A binder at this site has to cover hydrophobic side chains while satisfying the acids and bases that lie among them. The surface is mostly helical, with methionine and leucine mixed in with aspartate, glutamate and arginine, and it belongs to a putative pterin-4-alpha-carbinolamine dehydratase from Streptomyces solincola. All the structures and binding outcomes here are computed by a model, not measured.

Target sequence: MGTLAADEVRHRLETMPGWVSDGAGLSKVFRSESFDMSIDFVVAVAELCVEANHHPDLHVRDKRLVTVVFRTRRYGSVTAVDFDLARRVDALFHRMNAI

Starting nanobody: QVQLVETGGGLVQAGGSLRLSCAASGNVFSIDVGGWYRQAPGKQRELVAAIVGPTFKAYADSVQGRFTISRDNAKNAVYLQMNSLTPEDTAVYFCNADVYDRDEDNTIGEYWGQGTQVTVSS

Modelled complex:
Amino acid sequence: MGTLAADEVRHRLETMPGWVSDGAGLSKVFRSESFDMSIDFVVAVAELCVEANHHPDLHVRDKRLVTVVFRTRRYGSVTAVDFDLARRVDALFHRMNAI
Amino acid sequence: QVQLVETGGGLVQAGGSLRLSCAASGNVFSIDVGGWYRQAPGKQRELVAAIVGPTFKAYADSVQGRFTISRDNAKNAVYLQMNSLTPEDTAVYFCNADVYDRDEDNTIGEYWGQGTQVTVSS
Repeated sequence: MGTLAADEVRHRLETMPGWVSDGAGLSKVFRSESFDMSIDFVVAVAELCVEANHHPDLHVRDKRLVTVVFRTRRYGSVTAVDFDLARRVDALFHRMNAI
Repeated sequence: QVQLVETGGGLVQAGGSLRLSCAASGNVFSIDVGGWYRQAPGKQRELVAAIVGPTFKAYADSVQGRFTISRDNAKNAVYLQMNSLTPEDTAVYFCNADVYDRDEDNTIGEYWGQGTQVTVSS
């Protein structure tokens, strides 16, 4: 499945708090409780992305802030794969904080 | 449709060990988050252990040091190794997981198993 139309991107984002699109990618900032948790989170996200062969930009700053950026450079627009990964990332983070 | 199946329960003497296994039935792409809960008669269901990604694990205080959660991504399975069992560990143990199904278009799903009985005799 290739790129998504702007209307579809907007619609999907309505159910995904904190994710923003610049048209070419999706990004979200996650605030964790500690540096150690940030690293555990980054490693978990990396595992998903390696399995999907779809590499994100990952930034850890100020110990607790993790920015996750999904982008498909080949197409210049957001894809269904980007959204699938974003939802899985949200689920990982939710479960880490809810335990 | 996805179902989680627990195995490995049964009757064991105090001090003994059991290994619970949880596997997703059907064509499941991955289990992203795994967990074990338990419920003894007359008590509320409680978290025993959880695993999120390769390195994040959490345990209830009552089982810390005795139980170990793990997973095998190749088998889409989650395990609970239970050592030094006591009668207070007697309960029905339920597997809980966030399952990614490649045929699902937009979301990862949360599922529960039907439970497996663990009985620890004194």

Numbering runs sequentially along each chain, with no antibody scheme. At the start, the nanobody's CDR1 engages target Arg88 through Ser30 and Asp32, while CDR3 engages target Arg95 through Asn96 and Asp98. CDR2 supplies much of the nonpolar contact, and framework Arg71 forms a salt bridge with target Glu47. Each mutant is made from the best design so far and compared with it.

Y100F, in CDR3, is predicted to be neutral. Tyrosine and phenylalanine both lie against target Arg88, which suggests that the hydroxyl adds little to this contact. The replacement is not kept.

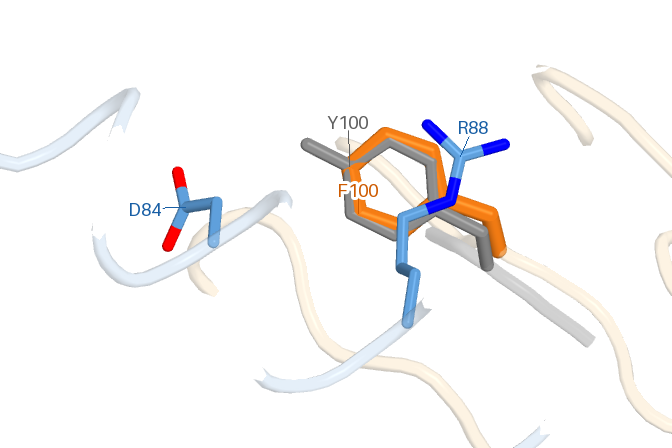
Y100F beside target Asp84 and Arg88, with the old side chain in gray, the new one in orange and target residues in blue. These views use one predicted model apiece and draw its polar contacts as dashes; only those that persist from model to model count as bonds in the text.

The mutant with F56K and N106W is far less likely to bind, by the model. In CDR2, Phe56 normally rests against target Met37, Asp40, Met96 and Ile99, whereas Asn106 in CDR3 only grazes target Asp84 and Arg87. The model cannot place the mutant reliably. Putting a charge on a mostly hydrophobic patch is a plausible cause, though the bulky tryptophan may contribute.

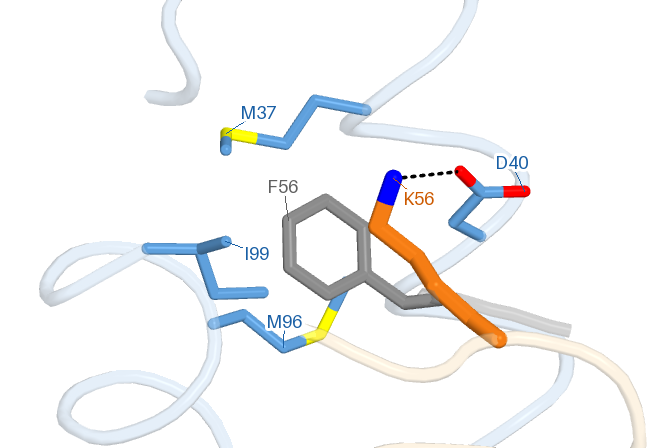
F56K with target Met37, Asp40, Met96 and Ile99.

Combining F56M with A58P is predicted to be strongly deleterious. With no dependable pose, only the old contacts offer clues. Methionine is hydrophobic but lacks the flat ring of Phe56, and proline could distort the CDR2 backbone where Ala58 meets target Ile99.

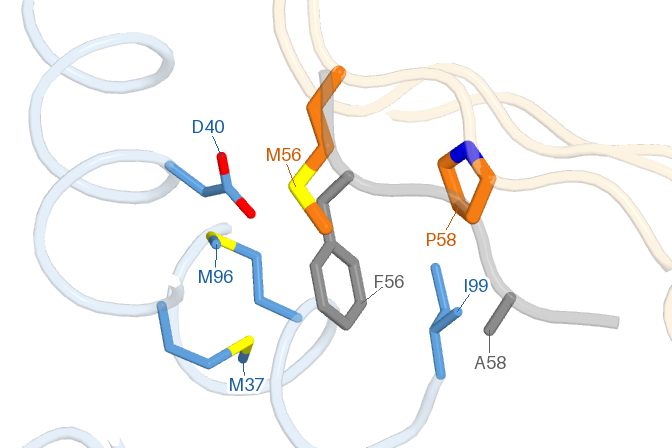
F56M and A58P with target Met37, Asp40, Met96 and Ile99.

V33R together with P54R gives a much poorer predicted binder. Val33 in CDR1 sits against target Arg95, and Pro54 in CDR2 fits against target Val43, Ala44 and Glu47. Where the new arginines go is uncertain. Charge repulsion at position 33 or crowding at position 54 could be responsible.

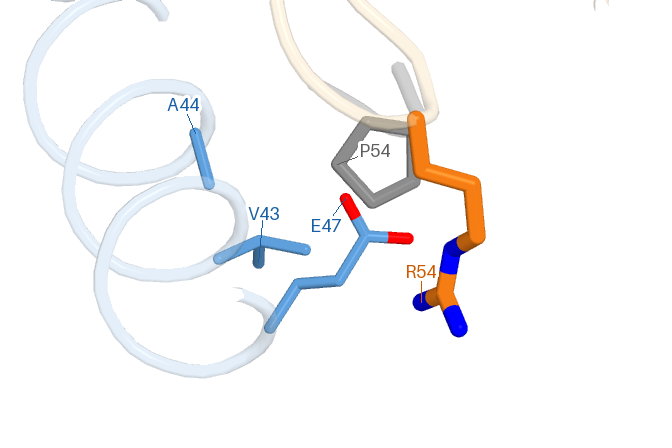
P54R laid onto the earlier design's pose, near target Val43, Ala44 and Glu47.

With A58L and N106H, the nanobody is predicted to bind more weakly. Leu58 keeps the contact with target Ile99, which framework Leu47 now joins, and binder His106 and Tyr100 settle against target Asp84. Meanwhile, binder Pro54 leaves target Val43 and Ala44, and binder Thr55 loses its hydrogen bond to target Asp40. The gains apparently fail to repay that shift in CDR2.

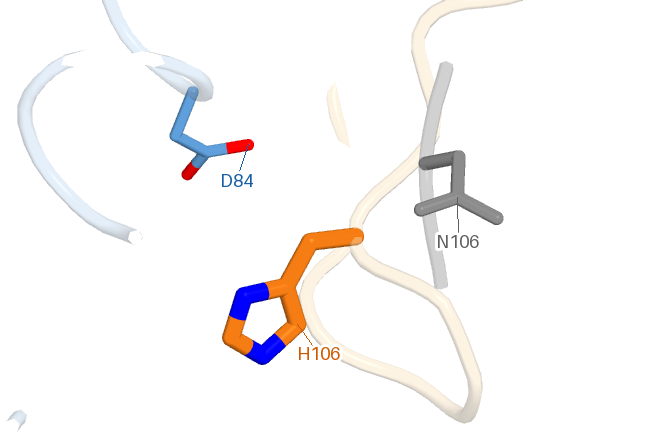
N106H near target Asp84, with the old binder laid onto the new pose.

The CDR3 pair D98G and T107P is predicted to be very harmful. Glycine cannot make the salt bridge that Asp98 forms with target Arg95, and proline restricts the loop where Thr107 only brushes target Arg87. Losing the charge pair is an appealing explanation, but the mutant has no trustworthy pose, and either replacement could reshape the loop.

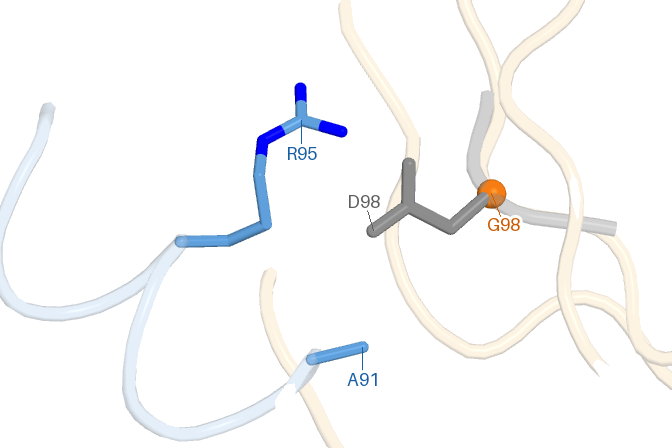
D98G laid onto the earlier design's pose, near target Ala91 and Arg95.

G53Y plus N96S makes binding much less likely, by the model. Gly53 in CDR2 lies just within reach of target Ala44 and Glu47, and Asn96 hydrogen bonds to target Arg95. No convincing complex emerges. A rigid ring may fit poorly against the helix, or the shorter serine may miss the hydrogen bond.

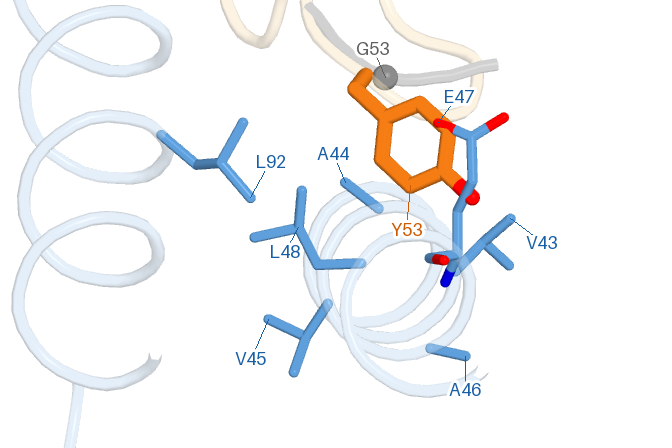
G53Y laid onto the earlier design's pose, with target residues Val43 through Leu48 and Leu92.

On its own, N106G is predicted to be harmless, with no real gain. Like the asparagine, glycine has only glancing contact with target Asp84 and Arg87, so this side chain seems to contribute little here. The starting nanobody remains the best design so far.

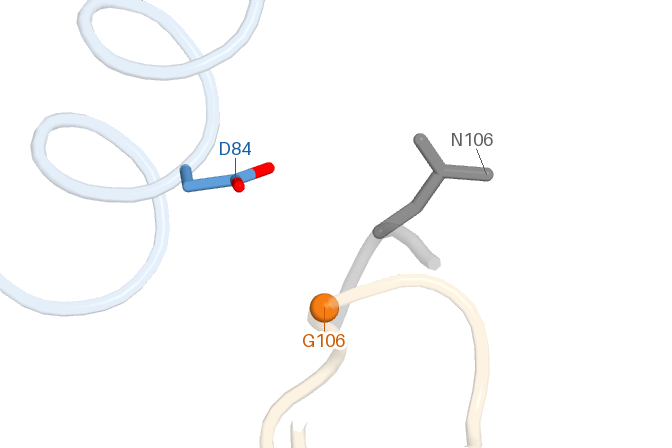
N106G near target Asp84, with the old binder laid onto the new pose.

P54K with Y100F is predicted to be beneficial, and both are carried forward. Lys54 gives up proline's contacts with target Val43 and Ala44 to lie along target Glu47 and Glu51, with a backbone hydrogen bond to Glu47. Phe100 touches target Asp84 as well as Arg88.

Other binder residues change partners too. The Thr55 hydrogen bond moves from target Asp40 to Glu47, the Arg71 salt bridge moves from target Glu47 to Glu51, and Val52 loses target Leu92. A lysine near two glutamates makes chemical sense, and Y100F alone is predicted to be neutral, but the gain may depend on the combination.

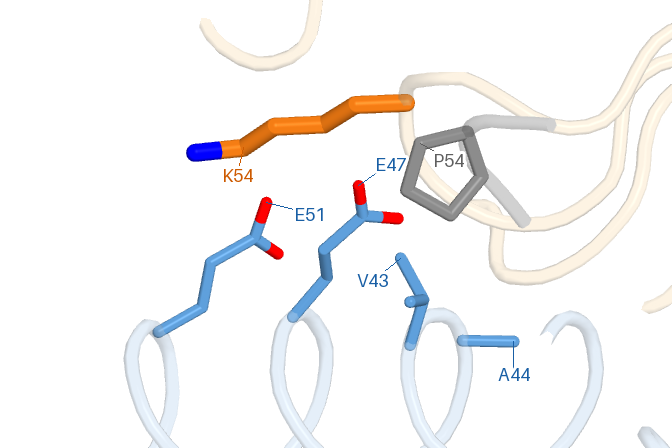
P54K with target Val43, Ala44, Glu47 and Glu51.

Adding V52N and F56M to this design yields a far poorer predicted binder. In CDR2, Val52 and Phe56 both touch target Met96, and Phe56 also meets target Asp40. The mutant's placement is unresolved, but a polar amide in place of valine, together with loss of the ring, probably weakens this hydrophobic cluster.

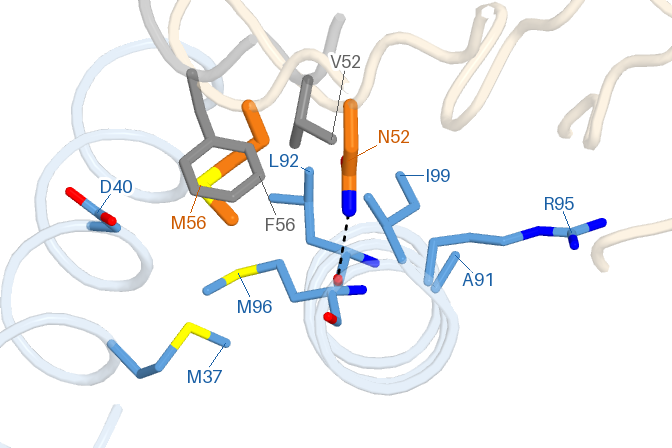
V52N and F56M with target residues including Met37, Asp40, Leu92 and Met96.

F29R with the reversion F100Y is predicted to be neutral and is not kept. Phe29 in CDR1 only skims target Arg88, and Arg29 finds no lasting partner. Tyr100 keeps target Arg88 but not Asp84, while binder Asp98 packs less closely against target Arg95. These contacts appear to matter little on balance.

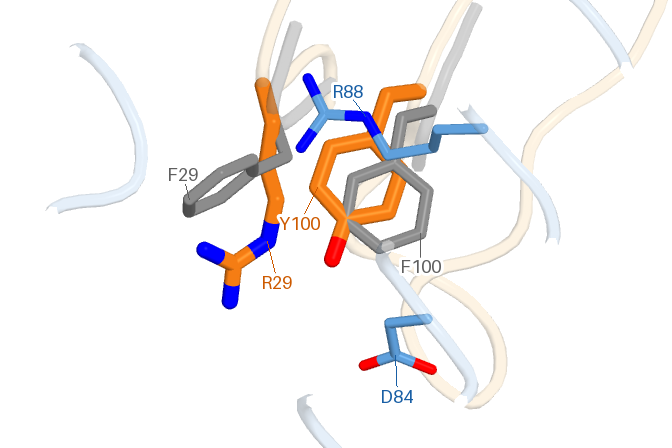
F100Y and F29R with target Asp84 and Arg88.

The reversion K54P, paired with D105Y, leaves predicted binding about the same. Pro54 returns to target Val43, Ala44 and Glu47, and binder Thr55 and Arg71 resume their original partners. In CDR3, position 105 trades a faint contact with target Arg87 for one with Asp84. Binder Phe29 gains target Glu51, and binder Phe100 loses target Asp84. The contacts do not explain why removing the lysine costs nothing, which cautions against treating it as essential. The best design so far keeps Lys54 and Asp105.

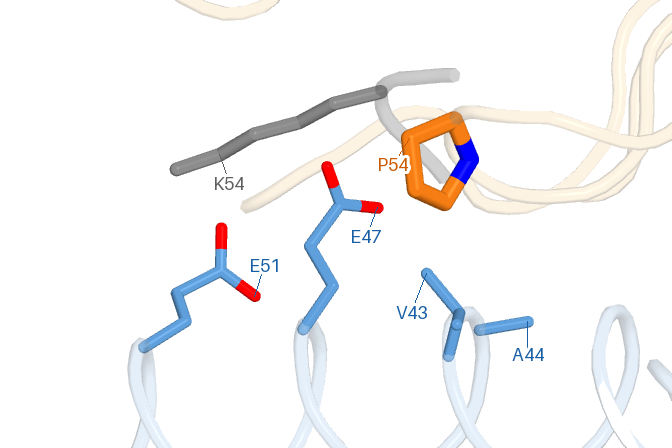
K54P with target Val43, Ala44, Glu47 and Glu51.

The G53R mutant is predicted to bind much more tightly and becomes the best design so far. Where glycine scarcely reaches target Glu47, Arg53 extends across target Ala44, Glu47, Leu48 and Leu92 and forms a salt bridge with target Glu51. Binder Thr55 also gains contact with target Val43 and a backbone hydrogen bond to target Glu47.

Because this replacement comes alone, it earns the credit. Arginine probably suits the spot because its flexible hydrocarbon stem covers nonpolar residues while its charged tip reaches an acid. That seems to outweigh the nearby positive charge of target Arg88. The tyrosine tried here earlier offers bulk without that flexibility or charge.

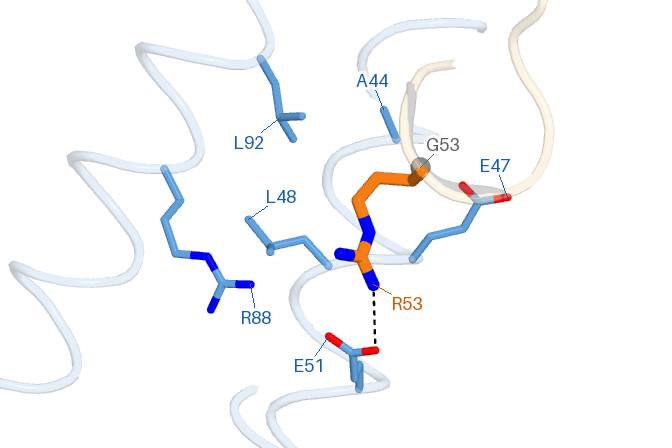
G53R with target Ala44, Glu47, Leu48, Glu51, Arg88 and Leu92.

V33G combined with F56L is predicted to be deleterious. Gly33 loses most of valine's contact with target Arg95, while Leu56 still meets target Asp40 and Met96. Binder Val52 gains target Leu92 and Arg95, and Arg53 adds a salt bridge to target Glu47. However, binder Lys54 and Thr55 lose their backbone hydrogen bonds to that glutamate, and Thr55 leaves target Val43. Leucine may cover the patch less well than a ring, or glycine may loosen CDR1.

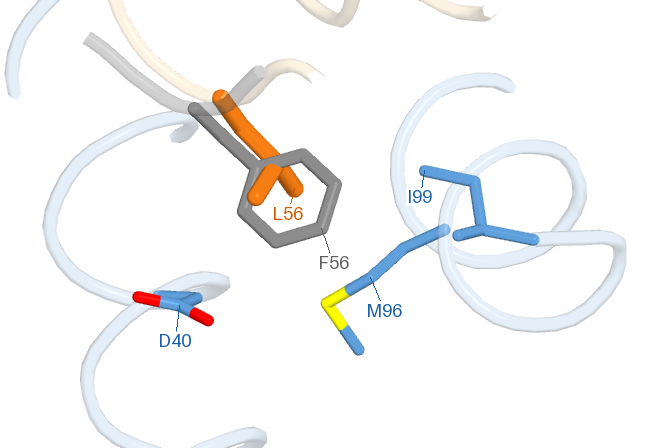
F56L with target Asp40, Met96 and Ile99.

V33A with A58K is predicted to be helpful, and both are kept. Ala33 retains only a light touch on target Arg95. Lys58 lies against target Ile99, which alanine hardly reaches in the preceding design, and hydrogen bonds to its backbone. Since Ile99 ends the target chain, its terminal carboxylate could favor a lysine.

As in the previous mutant, Arg53 gains the salt bridge to target Glu47, and Lys54 and Thr55 lose the same contacts. Those shared changes therefore cannot by themselves explain the opposite outcomes. The Lys58 hydrogen bond is a plausible source of the gain, although no mutant separates it from V33A.

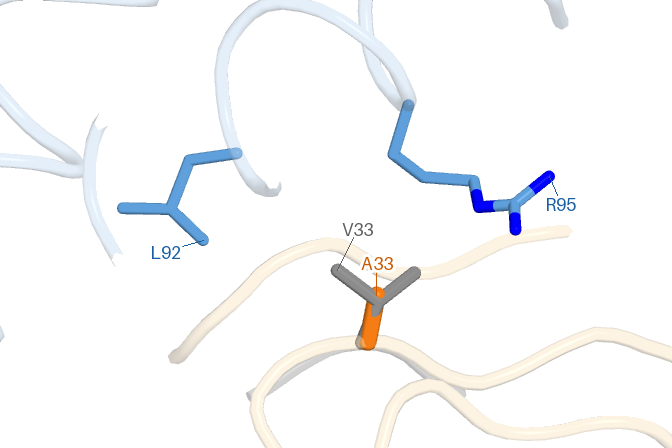
V33A with target Leu92 and Arg95.

D98K alone is predicted to be severely harmful. Lys98 still touches target Arg95, but the salt bridge is gone and two positive side chains now sit together. Binder Ala33 gains packing against that arginine and Asn96 gains a hydrogen bond to it, without making up the loss. This is the clearest evidence that the charge at position 98 matters more than contact alone.

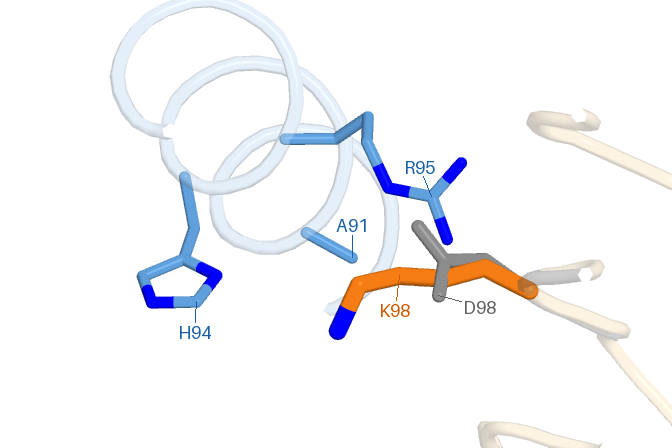
D98K with target Ala91, His94 and Arg95.

F29L with F100I gives an equally good predicted binder and is not carried forward. Leu29 is as marginal to target Arg88 as phenylalanine, while Ile100 stays against Arg88 and gives up target Asp84. Binder Asn106 loses a hydrogen bond to that aspartate, and Ala33 gains contact with target Arg95. Position 100 apparently does not need an aromatic ring.

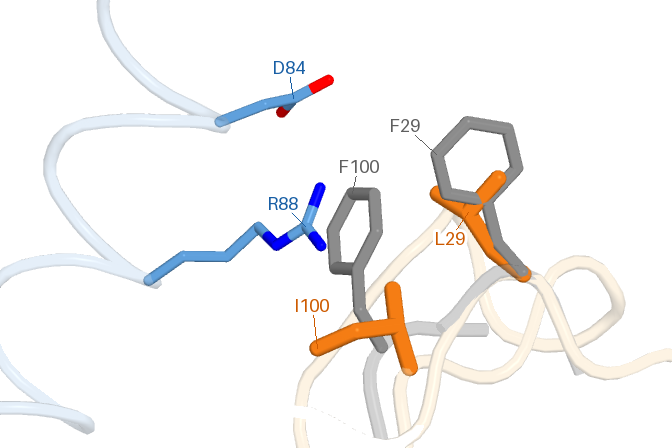
F100I and F29L with target Asp84 and Arg88.

The best design overall carries V33A, G53R, P54K, A58K and Y100F. It is predicted to bind far more tightly than the starting nanobody, and the model is confident of its interface.

Final sequence: QVQLVETGGGLVQAGGSLRLSCAASGNVFSIDAGGWYRQAPGKQRELVAAIVRKTFKKYADSVQGRFTISRDNAKNAVYLQMNSLTPEDTAVYFCNADVFDRDEDNTIGEYWGQGTQVTVSS

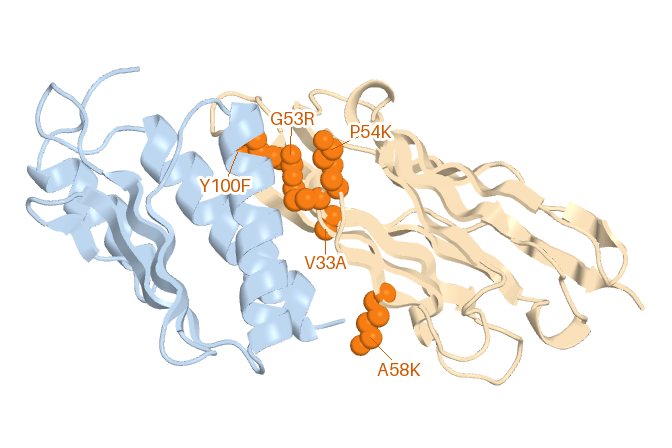
The whole final complex, with the target in pale blue, the binder in pale orange and the side chains that differ from the start as orange spheres.

For this target, the predictions most clearly favor two charged binder residues, each supported by a single replacement. Arg53 covers target Ala44, Leu48 and Leu92 while pairing with target Glu47 and Glu51, and Asp98 pairs with target Arg95. The predictions also favor keeping hydrophobic Val52 and aromatic Phe56 over the patch around target Met96, and Lys58 at target Ile99 in combination with Ala33, though that evidence comes from double mutants. Binder Ser30 and Asp32 hold target Arg88 in both the starting and final designs but are never varied.

There is more freedom at binder position 100, where tyrosine, phenylalanine and isoleucine all cover target Arg88, and at position 54, which accepts lysine or proline. Peripheral positions 29 and 105 tolerate the replacements tried, and position 106 tolerates glycine. The predictions argue most directly against a positive charge at position 98. More tentatively, they disfavor losing the ring at 56, a polar residue at 52, arginine at 33 or 54, tyrosine at 53, and proline at 58 or 107.